User: The target is an SMI1/KNR4 family protein from Streptomyces. The site mixes charged side chains, hydrophobic patches and the exposed backbone of a strand, so a binder has to cover nonpolar surface while satisfying the polar groups it takes out of water.

Target: MIDPVSVDLAQFLTSWYGPPDASSSRLSGPHAWLPEPLKDWHELSSQWTRPLMTLRRMRAPKEITIEDGKAIFMTDAGDEVWAFDPGSPTDVYEGQLYEEWGKCAESLPEFLTHNALNEAAHNATSRRVCDEVKEELLSEILAPMTEVSFRGWRVPRAGHRVFMGDSLIADVGPALQDHAPWGLKSGYVQIQIGSKEPAAMTYLDKISNLDWLKSGRIE

Starting minibinder, 66 residues: MIYDVEVYLEDGLFIIDISYEDEQYDKFWPDIDEDDIEDDDELERLVDRFIRLDWPDMRLKFRIIR

The two are predicted to dock like this:
Amino acid sequence: MIDPVSVDLAQFLTSWYGPPDASSSRLSGPHAWLPEPLKDWHELSSQWTRPLMTLRRMRAPKEITIEDGKAIFMTDAGDEVWAFDPGSPTDVYEGQLYEEWGKCAESLPEFLTHNALNEAAHNATSRRVCDEVKEELLSEILAPMTEVSFRGWRVPRAGHRVFMGDSLIADVGPALQDHAPWGLKSGYVQIQIGSKEPAAMTYLDKISNLDWLKSGRIE
Amino acid sequence: MIYDVEVYLEDGLFIIDISYEDEQYDKFWPDIDEDDIEDDDELERLVDRFIRLDWPDMRLKFRIIR
Repeated sequence: MIDPVSVDLAQFLTSWYGPPDASSSRLSGPHAWLPEPLKDWHELSSQWTRPLMTLRRMRAPKEITIEDGKAIFMTDAGDEVWAFDPGSPTDVYEGQLYEEWGKCAESLPEFLTHNALNEAAHNATSRRVCDEVKEELLSEILAPMTEVSFRGWRVPRAGHRVFMGDSLIADVGPALQDHAPWGLKSGYVQIQIGSKEPAAMTYLDKISNLDWLKSGRIE
Repeated sequence: MIYDVEVYLEDGLFIIDISYEDEQYDKFWPDIDEDDIEDDDELERLVDRFIRLDWPDMRLKFRIIR
């Protein structure tokens, strides 16, 4: 398994998205109060003009404010929010608006790395998704990859696992039923695999009984 | 929040354009074979399933443009 702390995020983003194409903006002055890992993320990610996130939205530093003892720094389209506590700024909290906060198992640095890898898989120039993969096929699909040992994250749902290989990222989670309330489909998983190199995924074409939805991002 | 999902053909590709209050949220192209789609309702169901993989709780309003 790959240790999350061993992931060099700057090197990863450069390899995945290409070389930086914008100047880094150092956060200082009115943003000095933000947690160092979050400032590091904003400084790092500002070096790319292309979006690095589409599943979730990071709040701009000037828009992060303390409300009822928490400072929301990220949101998604399902009204999920993520926040830090200024009094314990490496702790991450998750919740929905008007609900109680739950503390994440991951600290802010690990959380940000986890988010970056999950977003990278989704944002890949070449992407394959299958929403119902028999669990018995997993070892063959994941053969060129190694799991990153993240401690726990519930995005998009609990039970998602991240795998990395040469030019490959996979996100494996519970398969969902095809109707609300989207309960689990026993014996199956959902998989997305992203790569900047479409050739890295051709081995998947040799695995029978899979119906990949292929997609890419508009340039 | 209710997100707008426009699905249209451009240069032979189905384009999925997700927006909120006229601001783009995500835009991508799934490789959906048009010959496998009988009507717009089937296309909407397929795109809805695809979006639910990433955003299980997102509320959507579809517009299929042919």

How do they meet?

Advisor: The binder's third strand runs along target Lys214 to Ile218, while its helix and the following loop reach across target Val129, His122 and Ala77. Every structure and outcome here is computed, with no experiment to confirm it.

User: Arg49, in the binder's helix, forms salt bridges with target Asp131 and Glu132 and rests against Asp178. Could R49I weaken the interaction?

Advisor: Yes, it is predicted to weaken it. The variant has no reliable placement on the target, so its contacts are unknown. Isoleucine presumably lacks the charge and reach that suit this acidic patch. Arg49 stays.

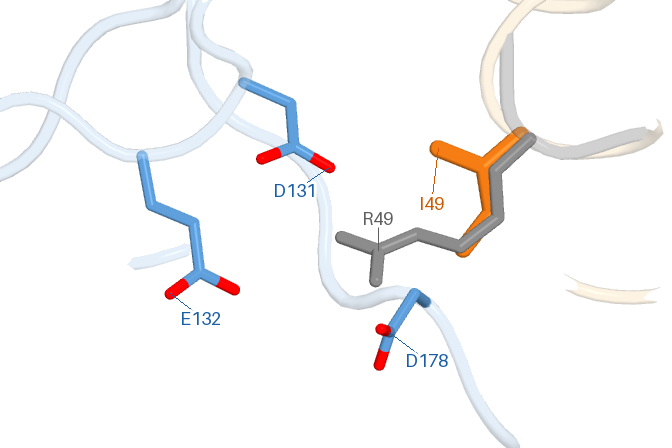
R49I near target Asp131, Glu132 and Asp178, with the old side chain gray, the new one orange and target residues blue. Each close-up shows one of several predicted models, with close polar atoms joined by dashes; some don't hold up in repeat predictions, and the text doesn't count them.

User: Tyr25, on the binder's third strand, hydrogen-bonds to the backbone of target Leu55 and Ala77 and lies against Arg57. Does Y25T improve recognition of the target?

Advisor: No, predicted recognition worsens, so Tyr25 stays. The modelled complex is too uncertain to show why, though threonine may be too short to make tyrosine's contacts.

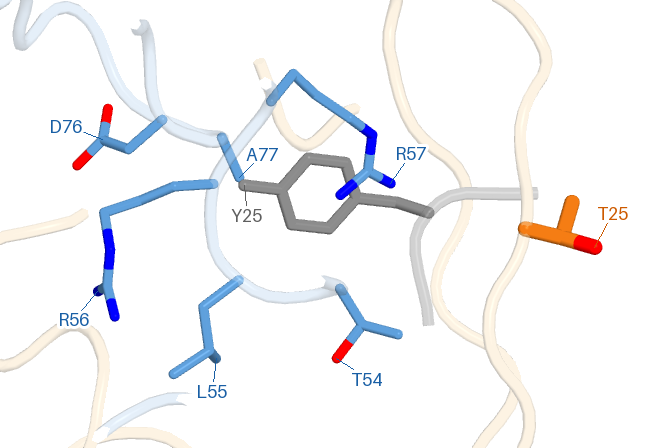
Y25T beside target Leu55, Arg57 and Ala77.

User: Leu53, in the binder's helix, touches target Val129, Asp131 and Gln190. Would L53Y hurt how the binder sticks?

Advisor: No, no real effect is expected. Tyrosine still meets target Val129 and Gln190 and adds a hydrogen bond to the Gln192 backbone. Losses elsewhere, including binder Arg49's salt bridge to target Glu132, may offset that gain. The mutation is not kept.

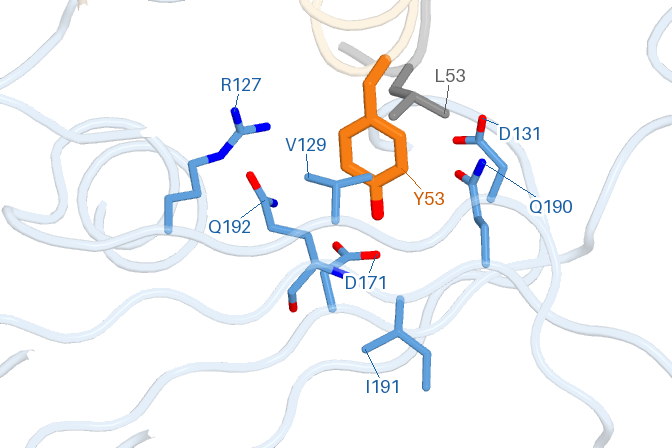
L53Y among target Val129, Asp131, Gln190 and Gln192.

User: Asp48, in the same helix, only grazes target Trp182. Is D48Y tolerated without loss of affinity?

Advisor: Yes, with predicted affinity about unchanged. Tyrosine lies against target Trp182, but binder Arg49 loses contact with target Glu132 and Asp178, perhaps an even trade. The starting design remains the parent sequence.

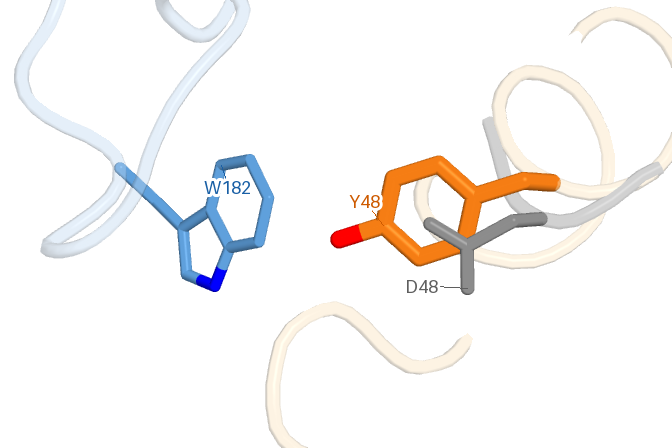
D48Y next to target Trp182.

User: Asp57, in the loop after the binder's helix, brushes target Gly78 and Gln96. In deciding what to keep, should we expect D57N to bind worse than the parent sequence?

Advisor: No, it is predicted to bind far better. Asparagine settles against target Gly78. Farther away, the backbones of binder Lys27 and Trp29 gain hydrogen bonds to target Ile218 and Ser215, respectively. A plausible reason is that a neutral amide relieves repulsion near target Asp79 and Glu80 while keeping almost the same shape. D57N joins the parent sequence.

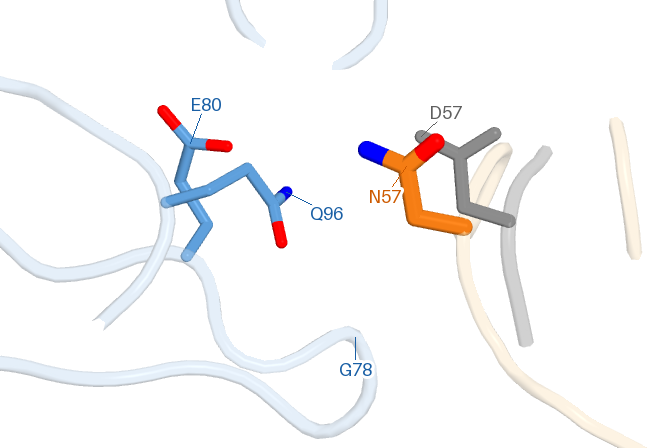
D57N with target Gly78, Glu80 and Gln96.

User: Binder Tyr25 now hydrogen-bonds to the backbone of target Leu55 and contacts Arg57 and Ala77. Could Y25I weaken the interaction?

Advisor: Yes, the prediction is weaker binding. Isoleucine only skims target Thr54. A new salt bridge from binder Glu23 to target Arg57 apparently fails to make up for tyrosine's contacts in this background. Tyr25 stays.

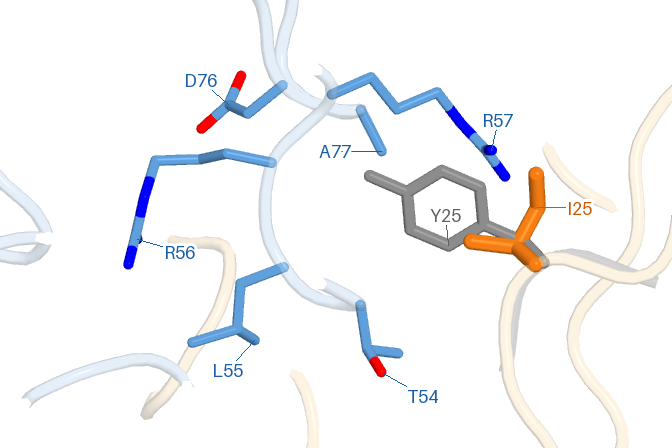
Y25I near target Thr54, Leu55, Arg57 and Ala77.

User: Does Y25H, replacing that same tyrosine against target Arg57 and Ala77, confer improved recognition?

Advisor: No, computed recognition is far worse. Histidine finds no stable contact, and hydrogen bonds disappear between binder Asp26 and target His122, and between binder Trp29 and target Ser215 and Gly216. The smaller, more polar ring may unsettle the rest of the strand. It is not kept.

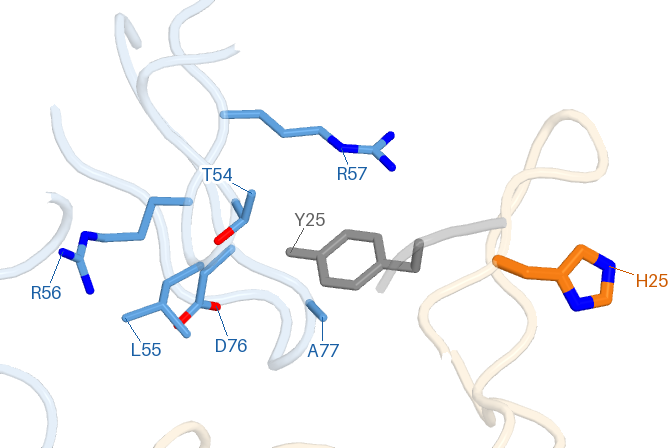
Y25H beside target Leu55, Arg57 and Ala77.

User: Phe28, on the binder's third strand, has only glancing contact with target Ser215 to Ile218. Would F28M hurt binding?

Advisor: Yes, it is predicted to hurt greatly. Methionine reaches target Arg217, but the binder's backbone hydrogen bonds to target Ile218 and Ser215 are lost. The rigid ring may hold the strand in position as a flexible chain cannot, so a residue with little direct contact can still matter. Phe28 stays.

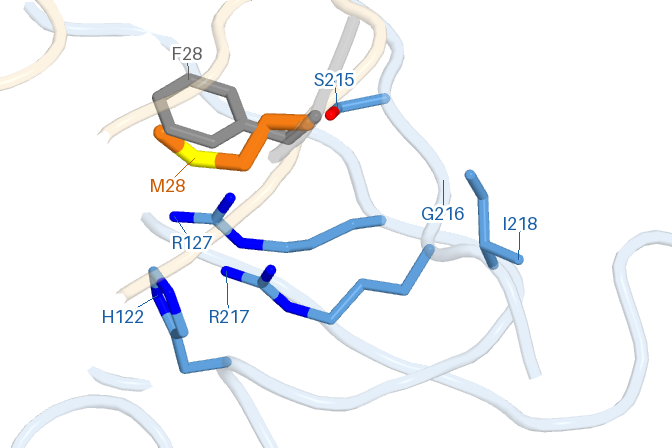
F28M with target Ser215, Gly216, Arg217 and Ile218.

User: Asp54, in the binder's helix, hydrogen-bonds to target His122 and Gln192 and touches Leu55. Is D54V tolerated without loss of affinity?

Advisor: No, predicted affinity falls sharply. Valine keeps the contact with target Leu55, but its side chain can make neither hydrogen bond, probably leaving polar target groups covered without a partner. Asp54 stays.

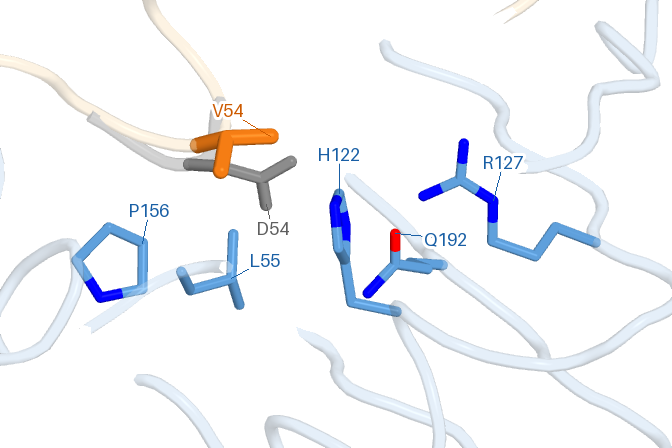
D54V among target Leu55, His122, Arg127 and Gln192.

User: Pro30, on the binder's third strand, rests on target Leu213. In choosing between them, should we expect the P30I variant to bind worse than the parent sequence?

Advisor: No, it is predicted to bind better. Isoleucine keeps that contact, and binder Ile32 now meets target Leu213 too, although a few contacts elsewhere drop out. Isoleucine's branched, hydrophobic side chain generally suits a strand better than proline's ring, which may explain the gain. The parent sequence now carries P30I/D57N.

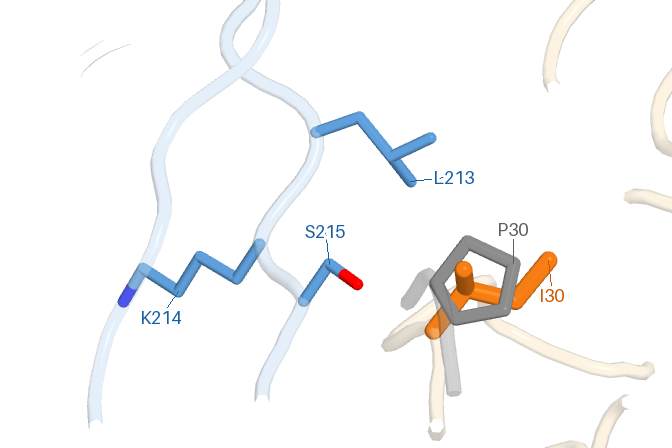
P30I alongside target Leu213, Lys214 and Ser215.

User: In this parent sequence, binder Tyr25 hydrogen-bonds to the backbone of target Leu55 and Ala77 and leans on Arg57. Could Y25I weaken the interaction here?

Advisor: Unlikely; it is predicted to stay similar. Isoleucine makes only faint contact with target Thr54 and Ala77, while binder Asp26 gains contact with target Thr54. The same mutation is unfavorable without P30I, so a better-seated strand may depend less on tyrosine, though the contacts do not settle this. The parent sequence keeps Tyr25.

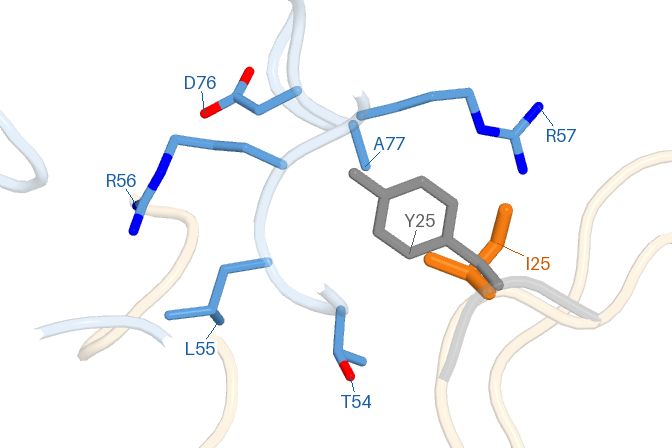
Y25I with target Thr54, Leu55, Arg57 and Ala77.

User: Tyr3, on the binder's first strand, sits against target Ala77. Does Y3H improve recognition?

Advisor: No, modelled recognition is essentially unaffected. Histidine touches the same alanine, suggesting that either ring can supply this small contact. Tyr3 stays.

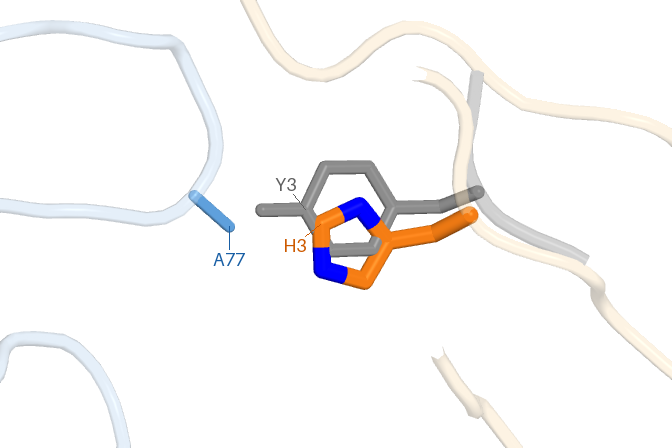
Y3H next to target Ala77.

User: Binder Phe28 still just grazes target Ser215 to Ile218. Would F28Y hurt how the binder sticks?

Advisor: No, the prediction shows no real effect. Tyrosine skims the same residues, although binder Asp54 loses its salt bridge to target Arg127. Taken with the methionine result, this suggests that the aromatic ring is what counts, with the caveat that the parent sequences differ. The mutation is not carried forward.

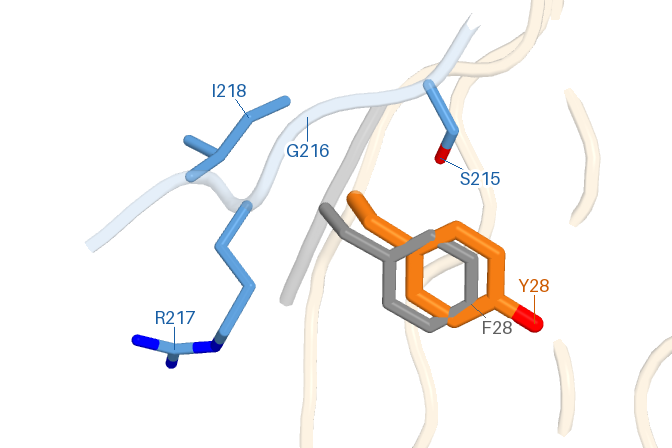
F28Y near target Ser215, Gly216, Arg217 and Ile218.

User: Trp29, on the binder's third strand, lies along target Lys214 to Arg217, hydrogen-bonding with Ser215, Gly216 and Arg217. Is W29F tolerated without loss of affinity?

Advisor: Yes, expected affinity is about the same. Phenylalanine covers target Ser215 to Ile218, and its backbone keeps the bonds to Ser215 and Gly216. The hydrogen bonds from tryptophan's side chain therefore seem dispensable. Trp29 stays.

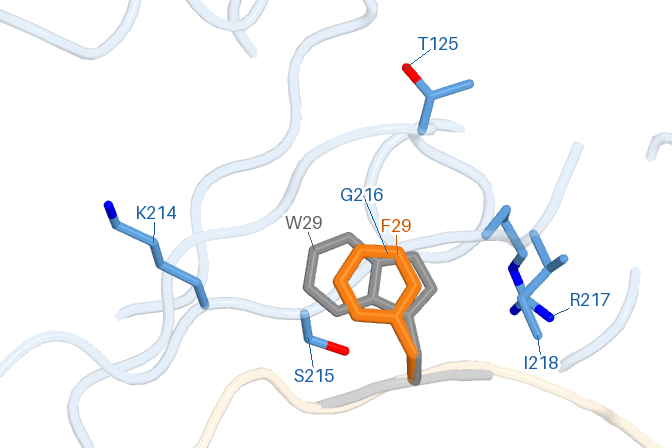
W29F along target Lys214 to Ile218.

User: Asp31, in the loop after the binder's third strand, touches target Lys214 and pairs with it backbone to backbone. In deciding what to keep, should we expect D31E to bind worse than the parent sequence?

Advisor: No, predicted binding is about the same. Glutamate preserves both contacts, probably because it has the same charge and the backbone bond depends little on side-chain length. Asp31 stays.

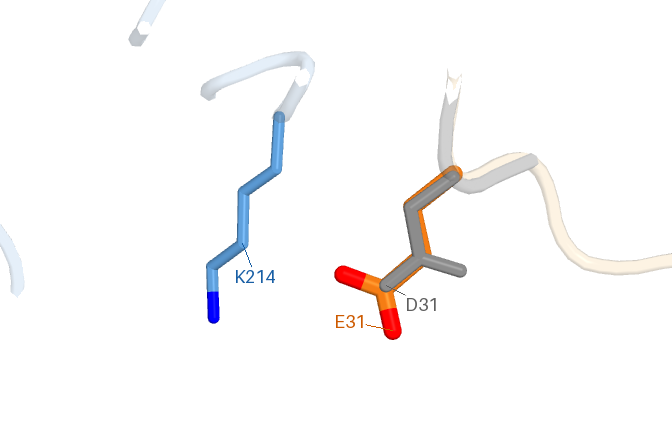
D31E beside target Lys214.

User: Which design ranks highest overall?

Advisor: The P30I/D57N variant, which has a confidently modelled interface and is predicted to bind far better than the start.

Its sequence: MIYDVEVYLEDGLFIIDISYEDEQYDKFWIDIDEDDIEDDDELERLVDRFIRLDWPNMRLKFRIIR

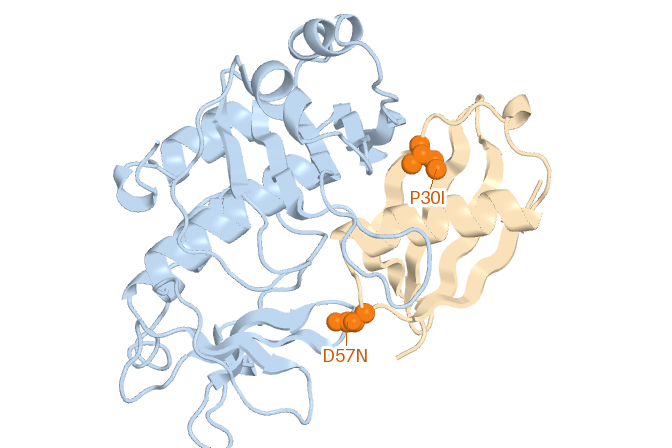
The whole final complex, with the target pale blue, the binder pale orange and the side chains changed by P30I/D57N as orange spheres.

User: What does this target want from a binder?

Advisor: The predictions favor a binder strand that pairs with the backbone of target Lys214 to Ile218. On that strand, they prefer isoleucine to proline at position 30, against target Leu213, and accept phenylalanine or tyrosine at 28 and tryptophan or phenylalanine at 29. Tyrosine is the safest choice at binder position 25, although isoleucine is tolerated once Ile30 is present.

On the binder's helix and the following loop, they favor matched polar chemistry: positive Arg49 at the acidic patch around target Asp131, Asp54 to hydrogen-bond with target His122 and Gln192, and neutral Asn57 beside target Gly78. They argue against aspartate at binder position 57, branched hydrophobic residues at 49 or 54, methionine at 28, and threonine or histidine at 25. Tyrosine at 48 or 53 makes new contacts without a predicted benefit, so each gain is best weighed against what the rest of the interface loses.